Our target is the bacterial alkylphosphonate utilization protein PhnA.

Here is its sequence: MLRAFFYNGAHFPSQQDPIMSNTDDNDTRTVRDSNGNPLANGDSVQLIKDLKVKGTSVTLKRGTIAKNIRLTDDDEEIECNVEKVKGLVLKTAFLKKV

And here is the starting antibody Fv: VH: EVQLVESGGGLVQPGGSLRLSCAASGFTFDEYLINWVRQAPGKGLEWVSWILIGFNAIYYADSVKGRFTISRDNAKNSLSLQMNSLRDEDTAVYYCARVLGVGSVGGMDVWGQGTTVTVSS VL: DIQMTQSPSSVSASVGDRVTITCRASQGIDKSLAWYQQKPGKAPKFLIYARSRLHSGVPSRFSGSGSGTDFTLTISSLQPEDFATYYCLQSDEAPYTFGGGTKVEIK

Every structure and outcome we discuss is a computed prediction, and none comes from an experiment.

We begin with two VH mutations, numbering sequentially along each chain: W to H at position 50 and F to A at position 55. The tryptophan rests on target T56, and the phenylalanine on target V58, L60, E83 and V85. This variant is predicted to impair binding, so the starting design remains our best so far, the incumbent. No reliable pose emerges, but shrinking both aromatics plausibly gives up useful nonpolar packing.

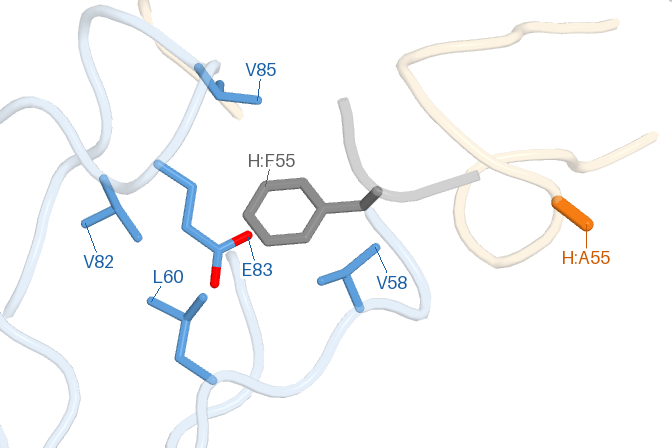
VH F to A at position 55 near target V58, L60 and V85, with the old side chain gray, the new one orange and target residues blue. Here and below, any dashes link polar atoms that lie close in one sampled model; the discussion ignores those that don't recur across predictions.

Next, in VH, we change E to I at position 31 and G to F at position 101. The glutamate forms a salt bridge with target K86, while the glycine grazes target K86 and G87. The pair is predicted to impair binding severely. The model cannot place this variant with confidence. Losing the salt bridge is a plausible cause, though we cannot separate the mutations.

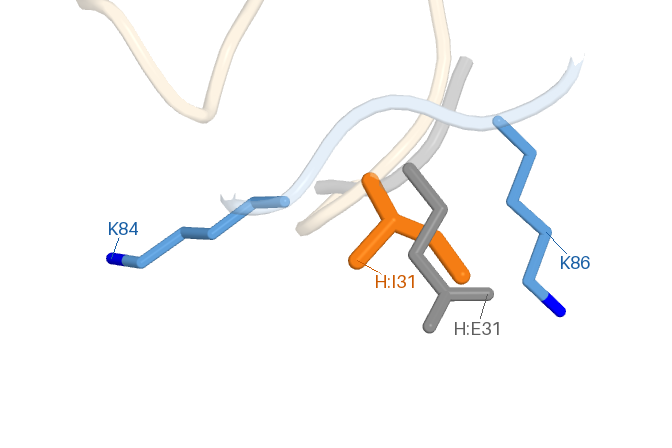
VH E to I at position 31, overlaid on the incumbent's pose beside target K84 and K86.

What about A to M at position 57 of VH, where alanine just brushes target V58? It is predicted to impair binding. There is no dependable pose to inspect, so we can only guess that the longer side chain lacks room.

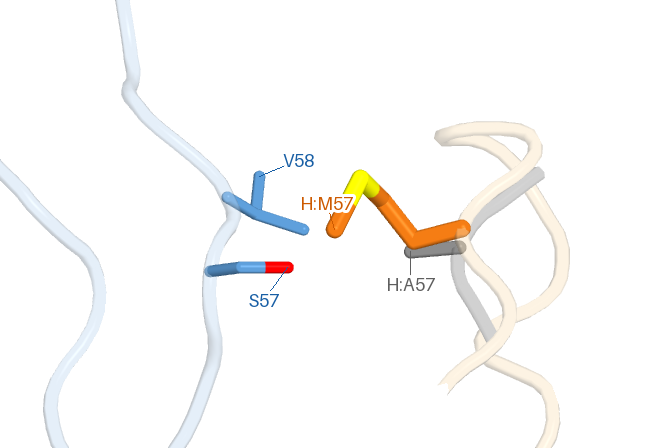
VH A to M at position 57, overlaid on the incumbent's pose near target S57 and V58.

Now take G to S at position 101 of VH, the glycine that grazes target K86 and G87. This is predicted to improve binding greatly, and it becomes the incumbent. The serine hydrogen-bonds to target E79. Meanwhile, VH V102 gains a backbone-to-backbone hydrogen bond with target G87, and VH F55 reaches target L88. Replacing a flexible glycine probably helps settle CDR-H3 against the target.

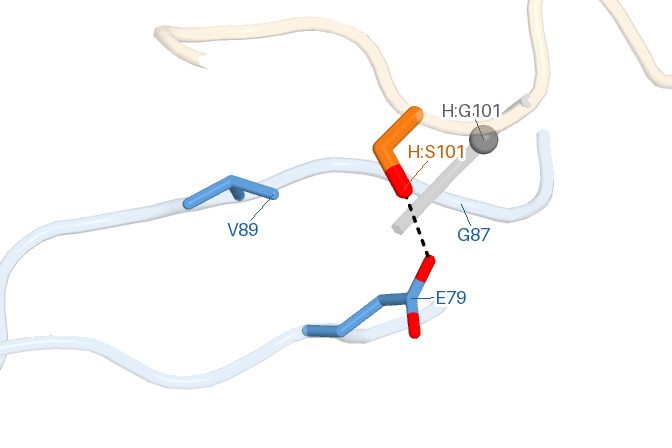
VH G to S at position 101, with target E79, G87 and V89.

From there we try L to I at position 52 of VH and R to K at position 53 of VL. The leucine sits against target V85, and the arginine forms salt bridges with target D73 and E77. The prediction is impaired binding, so we keep the incumbent. In a shifted pose, the isoleucine touches target T56 as well as V85, while the lysine pairs only with D73. Either the lost bridge or isoleucine's different branching could be responsible.

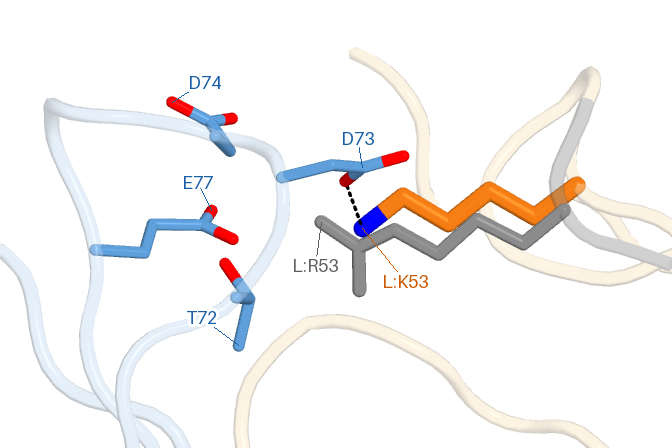
VL R to K at position 53, with target D73, D74 and E77.

Our next variant combines VH F to I at position 29 and S to F at position 101 with VL R to K at position 53 and A to E at position 94. VH F29 has no stable target contact, and VH S101 bonds to target E79. VL R53 pairs with target D73 and E77, and VL A94 skims target G55. Together, the mutations are predicted to improve binding, and all four carry forward.

The pose shifts, and VH F101 lies across target E79, G87 and V89. VL E94 meets target T56 and hydrogen-bonds to the backbone of S57. VH I29 still makes no lasting contact, and VL K53 holds only target D73. The added packing and hydrogen bond may outweigh the losses, which include VL D92's backbone bond to target G55, but no single mutation can take the credit.

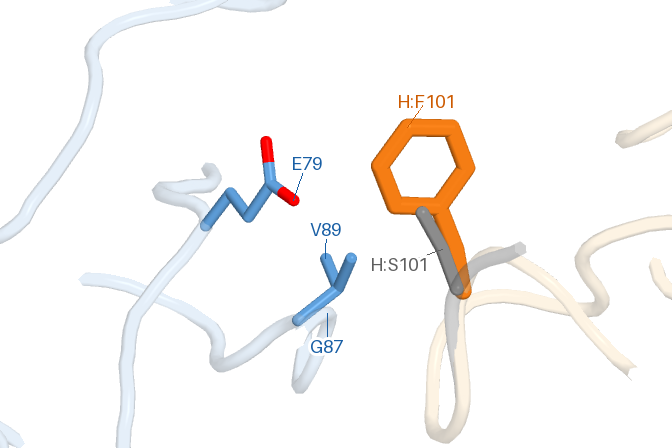
VH S to F at position 101, with target E79, G87 and V89.

Now we make VH Y to F at position 32, L to D at position 100 and S to F at position 104, plus VL E to F at position 94. On the target, the tyrosine touches K86, the leucine grazes G87, the serine bonds to E77 and touches V89, and the glutamate engages T56 and S57. These mutations are predicted to impair binding sharply. No trustworthy pose results, though we know neither phenylalanine could supply the side-chain hydrogen bonds of the serine or glutamate.

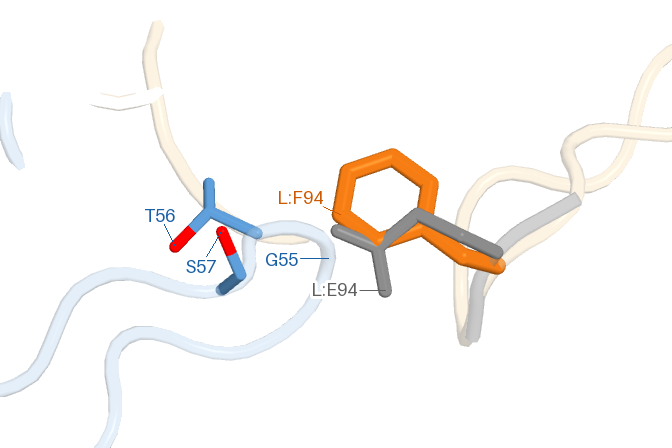
VL E to F at position 94, with target G55, T56 and S57.

Consider V to L at position 102 of VH. The valine lies against target L88, and its backbone pairs with those of target G87 and V89. Predicted binding is essentially unchanged, and the incumbent stays. Leucine keeps those contacts and adds target V53, but VH F55 loses target L88, so the gain and loss may cancel.

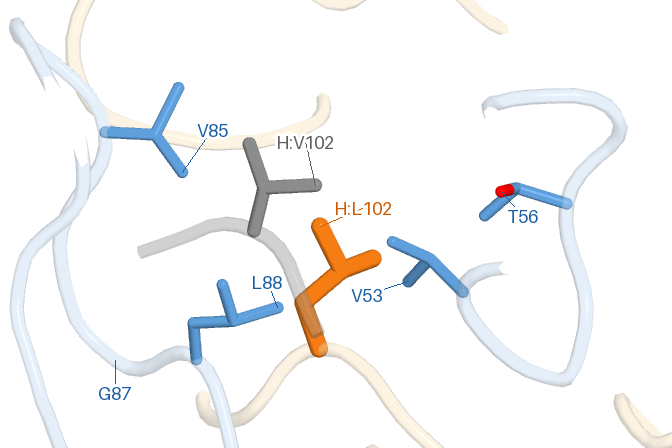
VH V to L at position 102, with target V53, G87 and L88.

Staying in VH, we change G to T at position 54 and G to S at position 103. The first glycine lightly touches target E83, K84 and V85, and the second target V53, K54 and V89. This combination is predicted to impair binding. Threonine does settle on target E83 and V85, but serine only skims V89, which loses its backbone bond to VH V102 and its packing with VH S104. Perhaps CDR-H3 needs glycine to keep its shape.

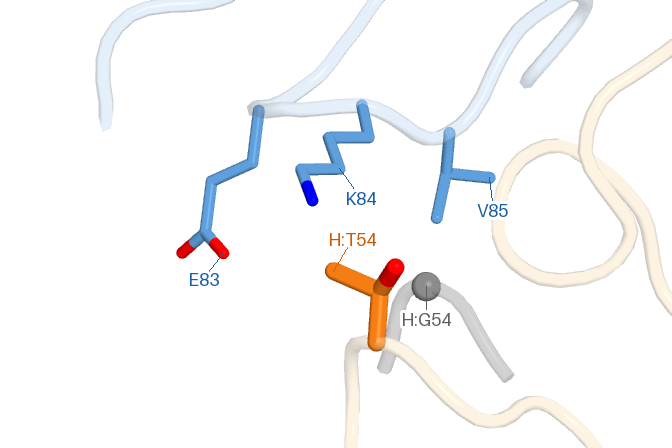
VH G to T at position 54, with target E83, K84 and V85.

Next come VH E to T at position 31, F to Y at position 55 and S to Y at position 104, with VL K to Y at position 53. The glutamate pairs with target K86 and the lysine with target D73. The phenylalanine covers target V58, L60, V82, V85 and L88, and the serine contacts target E77 and V89. The variant is predicted to impair binding heavily. The pose moves, both salt bridges disappear, and VH Y55 loses target V82 and L88. VH Y104 packs against target K54 and E77, but that apparently cannot make up for the lost charge pairs and a broken backbone bond to target V89.

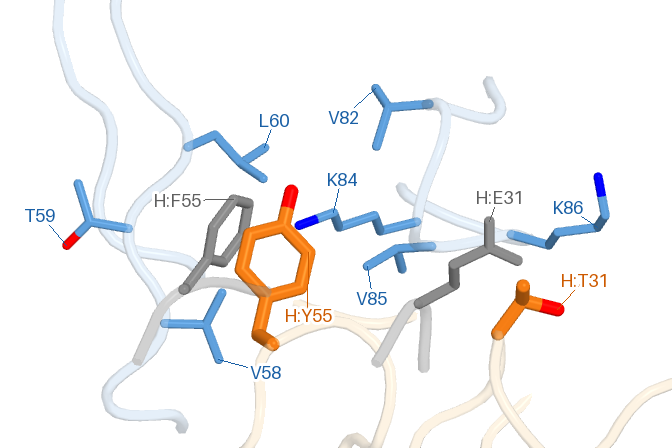
VH F to Y at position 55 and E to T at position 31, with target V58, L60, K84, V85 and K86.

Let us try V to L at position 99 together with V to L at position 102, both in VH. The former has no persistent target contact, while the latter engages target G87, L88 and V89. The pair is predicted to improve binding and gives us a new incumbent. VH L102 retains the valine's contacts, and VH S104 leaves target V89 to hydrogen-bond with the backbone of K54 and G55. Since VH L102 alone makes little difference, VH L99 seems to matter, by itself or in partnership. It makes no steady contact either, so it may act by shaping the loop.

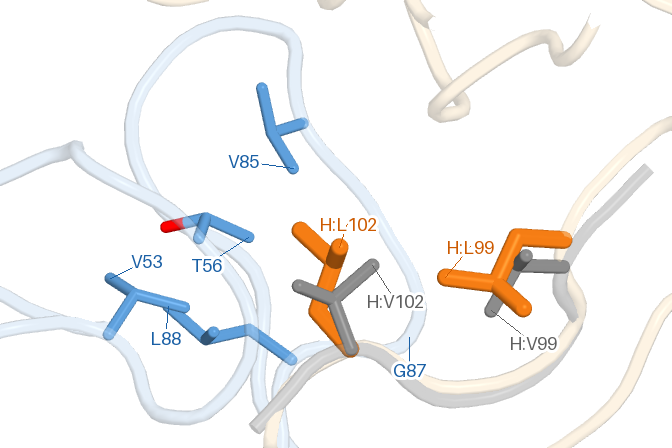
VH V to L at positions 99 and 102, with target V53, G87 and L88.

On that background we make VH D to G at position 30, G to Y at position 54 and S to K at position 104, plus VL Y to F at position 96. The aspartate pairs with target K84, and the glycine brushes target E83 and V85. The serine bonds to the target backbone at K54 and G55, and the tyrosine at G55. This set is predicted to impair binding greatly. In the altered pose, VH K104 pairs with target E77 and VH Y54 touches target K84. However, those backbone bonds are gone, as are the salt bridges from VH D30 and VL D30, which likely costs more than the new contacts return.

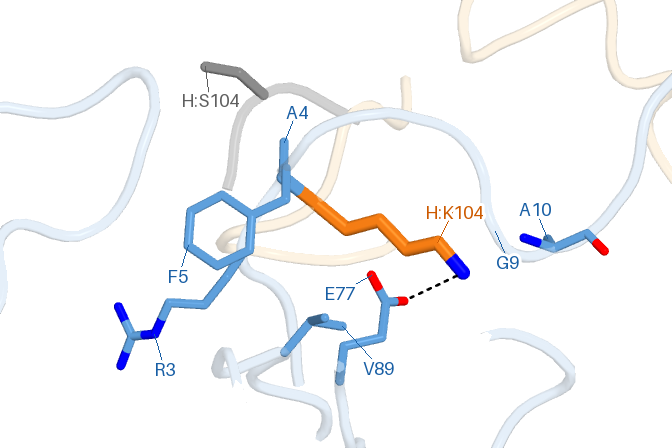
VH S to K at position 104, with target E77, V89 and several N-terminal residues.

Here we combine VH G to T at position 54, G to A at position 103 and S to P at position 104 with VL S to H at position 91. On the target, the first glycine grazes E83 and V85, the second V53, K54 and V89, and the VL serine G55. The VH serine bonds to target K54 and G55. We get a large predicted impairment of binding. The pose shifts, with threonine against target E83 and V85 and alanine against K54. Proline cannot donate serine's hydrogen bonds, and VH L102 loses its bond to target V89, suggesting a distorted loop.

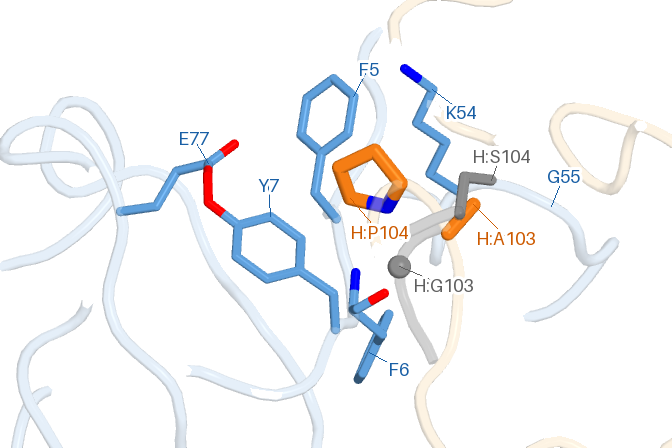
VH S to P at position 104 and G to A at position 103, with target Y7, K54, G55 and E77.

Now take VH L to V at position 99, F to G at position 101 and L to V at position 102, with VL S to R at position 52. VH L99 and VL S52 have no stable target contacts, while VH F101 and L102 cover target E79 and G87 through V89. The mutations are predicted to impair binding strongly. VH G101 and V102 now hardly reach the target, VH S104 loses its backbone partners, and the arginine merely brushes target D73. Restoring the starting CDR-H3 probably undoes its fit.

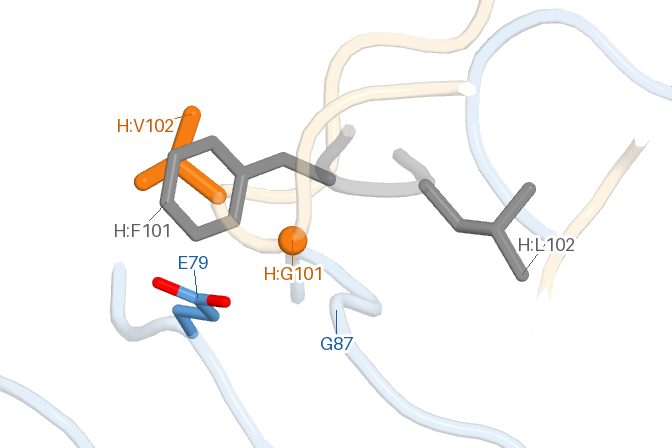
VH L to V at position 102 and F to G at position 101, with target E79 and G87.

Another variant changes only VH: Y to T at position 32, L to Y at position 33, F to I at position 55 and Y to H at position 59. VH Y32 leans on target K86, and VH F55 on target V58, L60, V82 and V85. The other two skim target T56 and S57, respectively. This is predicted to impair binding severely. With the pose uncertain, contacts cannot tell us why, although lost aromatic packing is a candidate.

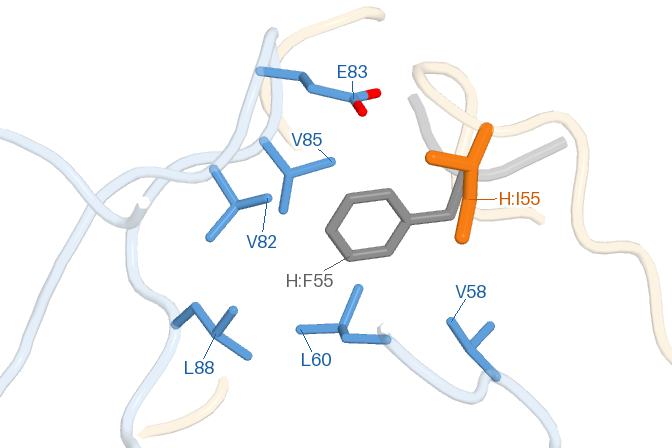
VH F to I at position 55, overlaid on the incumbent's pose near target V58, L60, V82 and V85.

What happens with VH G to T at position 103 and V to D at position 105? The glycine lightly touches target V53, K54 and V89, and the valine rests on V89. The pair is predicted to impair binding by a wide margin. Threonine only grazes target V89, aspartate finds no steady partner, and CDR-H3 loses hydrogen bonds to target V89 and K54. Both added bulk in the loop and a charge beside a nonpolar residue could contribute.

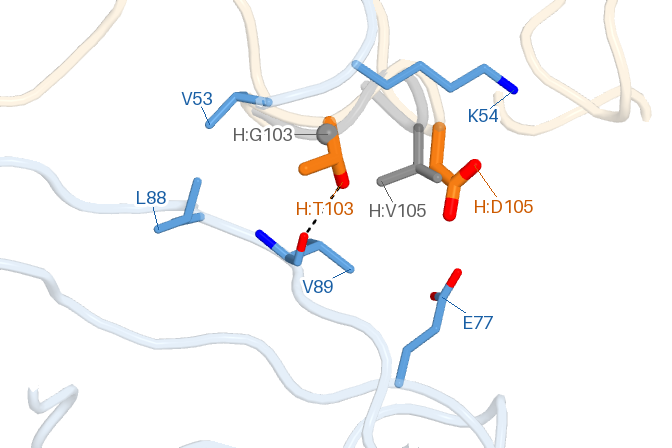
VH G to T at position 103 and V to D at position 105, with target V53, K54 and V89.

We turn to VH G to T at position 54, L to M at position 102 and G to S at position 103, with VL E to F at position 94. Both glycines make only glancing contacts, the leucine engages target G87 through V89, and the glutamate target T56 and S57. The variant is predicted to impair binding greatly. Serine gains a hydrogen bond to the backbone of target V89, but methionine lacks the one leucine makes. Phenylalanine lies on target G55 and T56 without bonding to S57, and VL D30 loses target K54. The new contacts seem a poor exchange for these polar links.

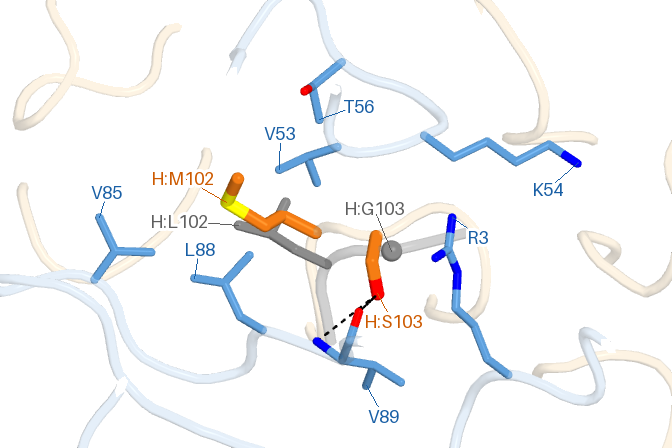
VH L to M at position 102 and G to S at position 103, with target V53, L88 and V89.

Our best design therefore carries VH I29, L99, F101 and L102 with VL K53 and E94. Together these mutations are predicted to improve binding greatly over the start, and the interface is modelled with confidence.

Here is that design: VH: EVQLVESGGGLVQPGGSLRLSCAASGFTIDEYLINWVRQAPGKGLEWVSWILIGFNAIYYADSVKGRFTISRDNAKNSLSLQMNSLRDEDTAVYYCARLLFLGSVGGMDVWGQGTTVTVSS VL: DIQMTQSPSSVSASVGDRVTITCRASQGIDKSLAWYQQKPGKAPKFLIYARSKLHSGVPSRFSGSGSGTDFTLTISSLQPEDFATYYCLQSDEEPYTFGGGTKVEIK

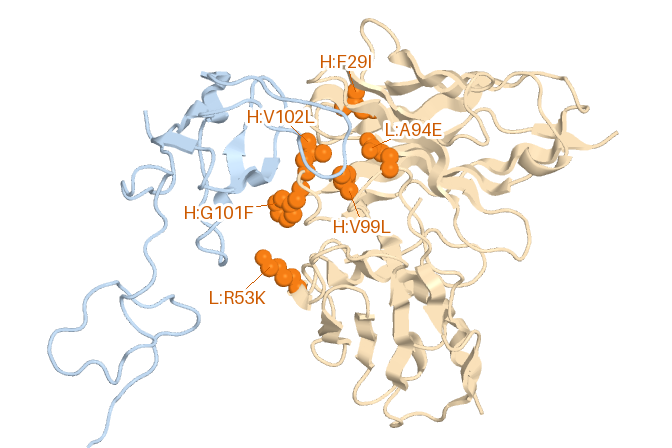
The final complex, with the target pale blue, the binder pale orange and side chains that differ from the start as orange spheres.

So what does PhnA want from a binder? The predictions favor a CDR-H3 that pairs its backbone with target G87 and V89. In VH, that goes with an aromatic at 101, leucines at 99 and 102, glycine at 103, a small hydrogen-bonding residue at 104 and a nonpolar one at 105. They also favor keeping VH W50 on target T56, VH L52 on V85, and VH F55 on the hydrophobic patch of V58, L60, V82 and V85.

Around this core, they favor complementary charges: VH D30 and E31 for target K84 and K86, VL D30 and D92 for target K54, and VL K31 and K53 for target D73, D74 and E77. VL E94 and Y96 add hydrogen bonds to the target backbone. Our warnings come mostly from combined mutations, but the predictions argue against enlarging VH G54, A57, G103 or S104, and against trading salt bridges or backbone hydrogen bonds for extra bulk.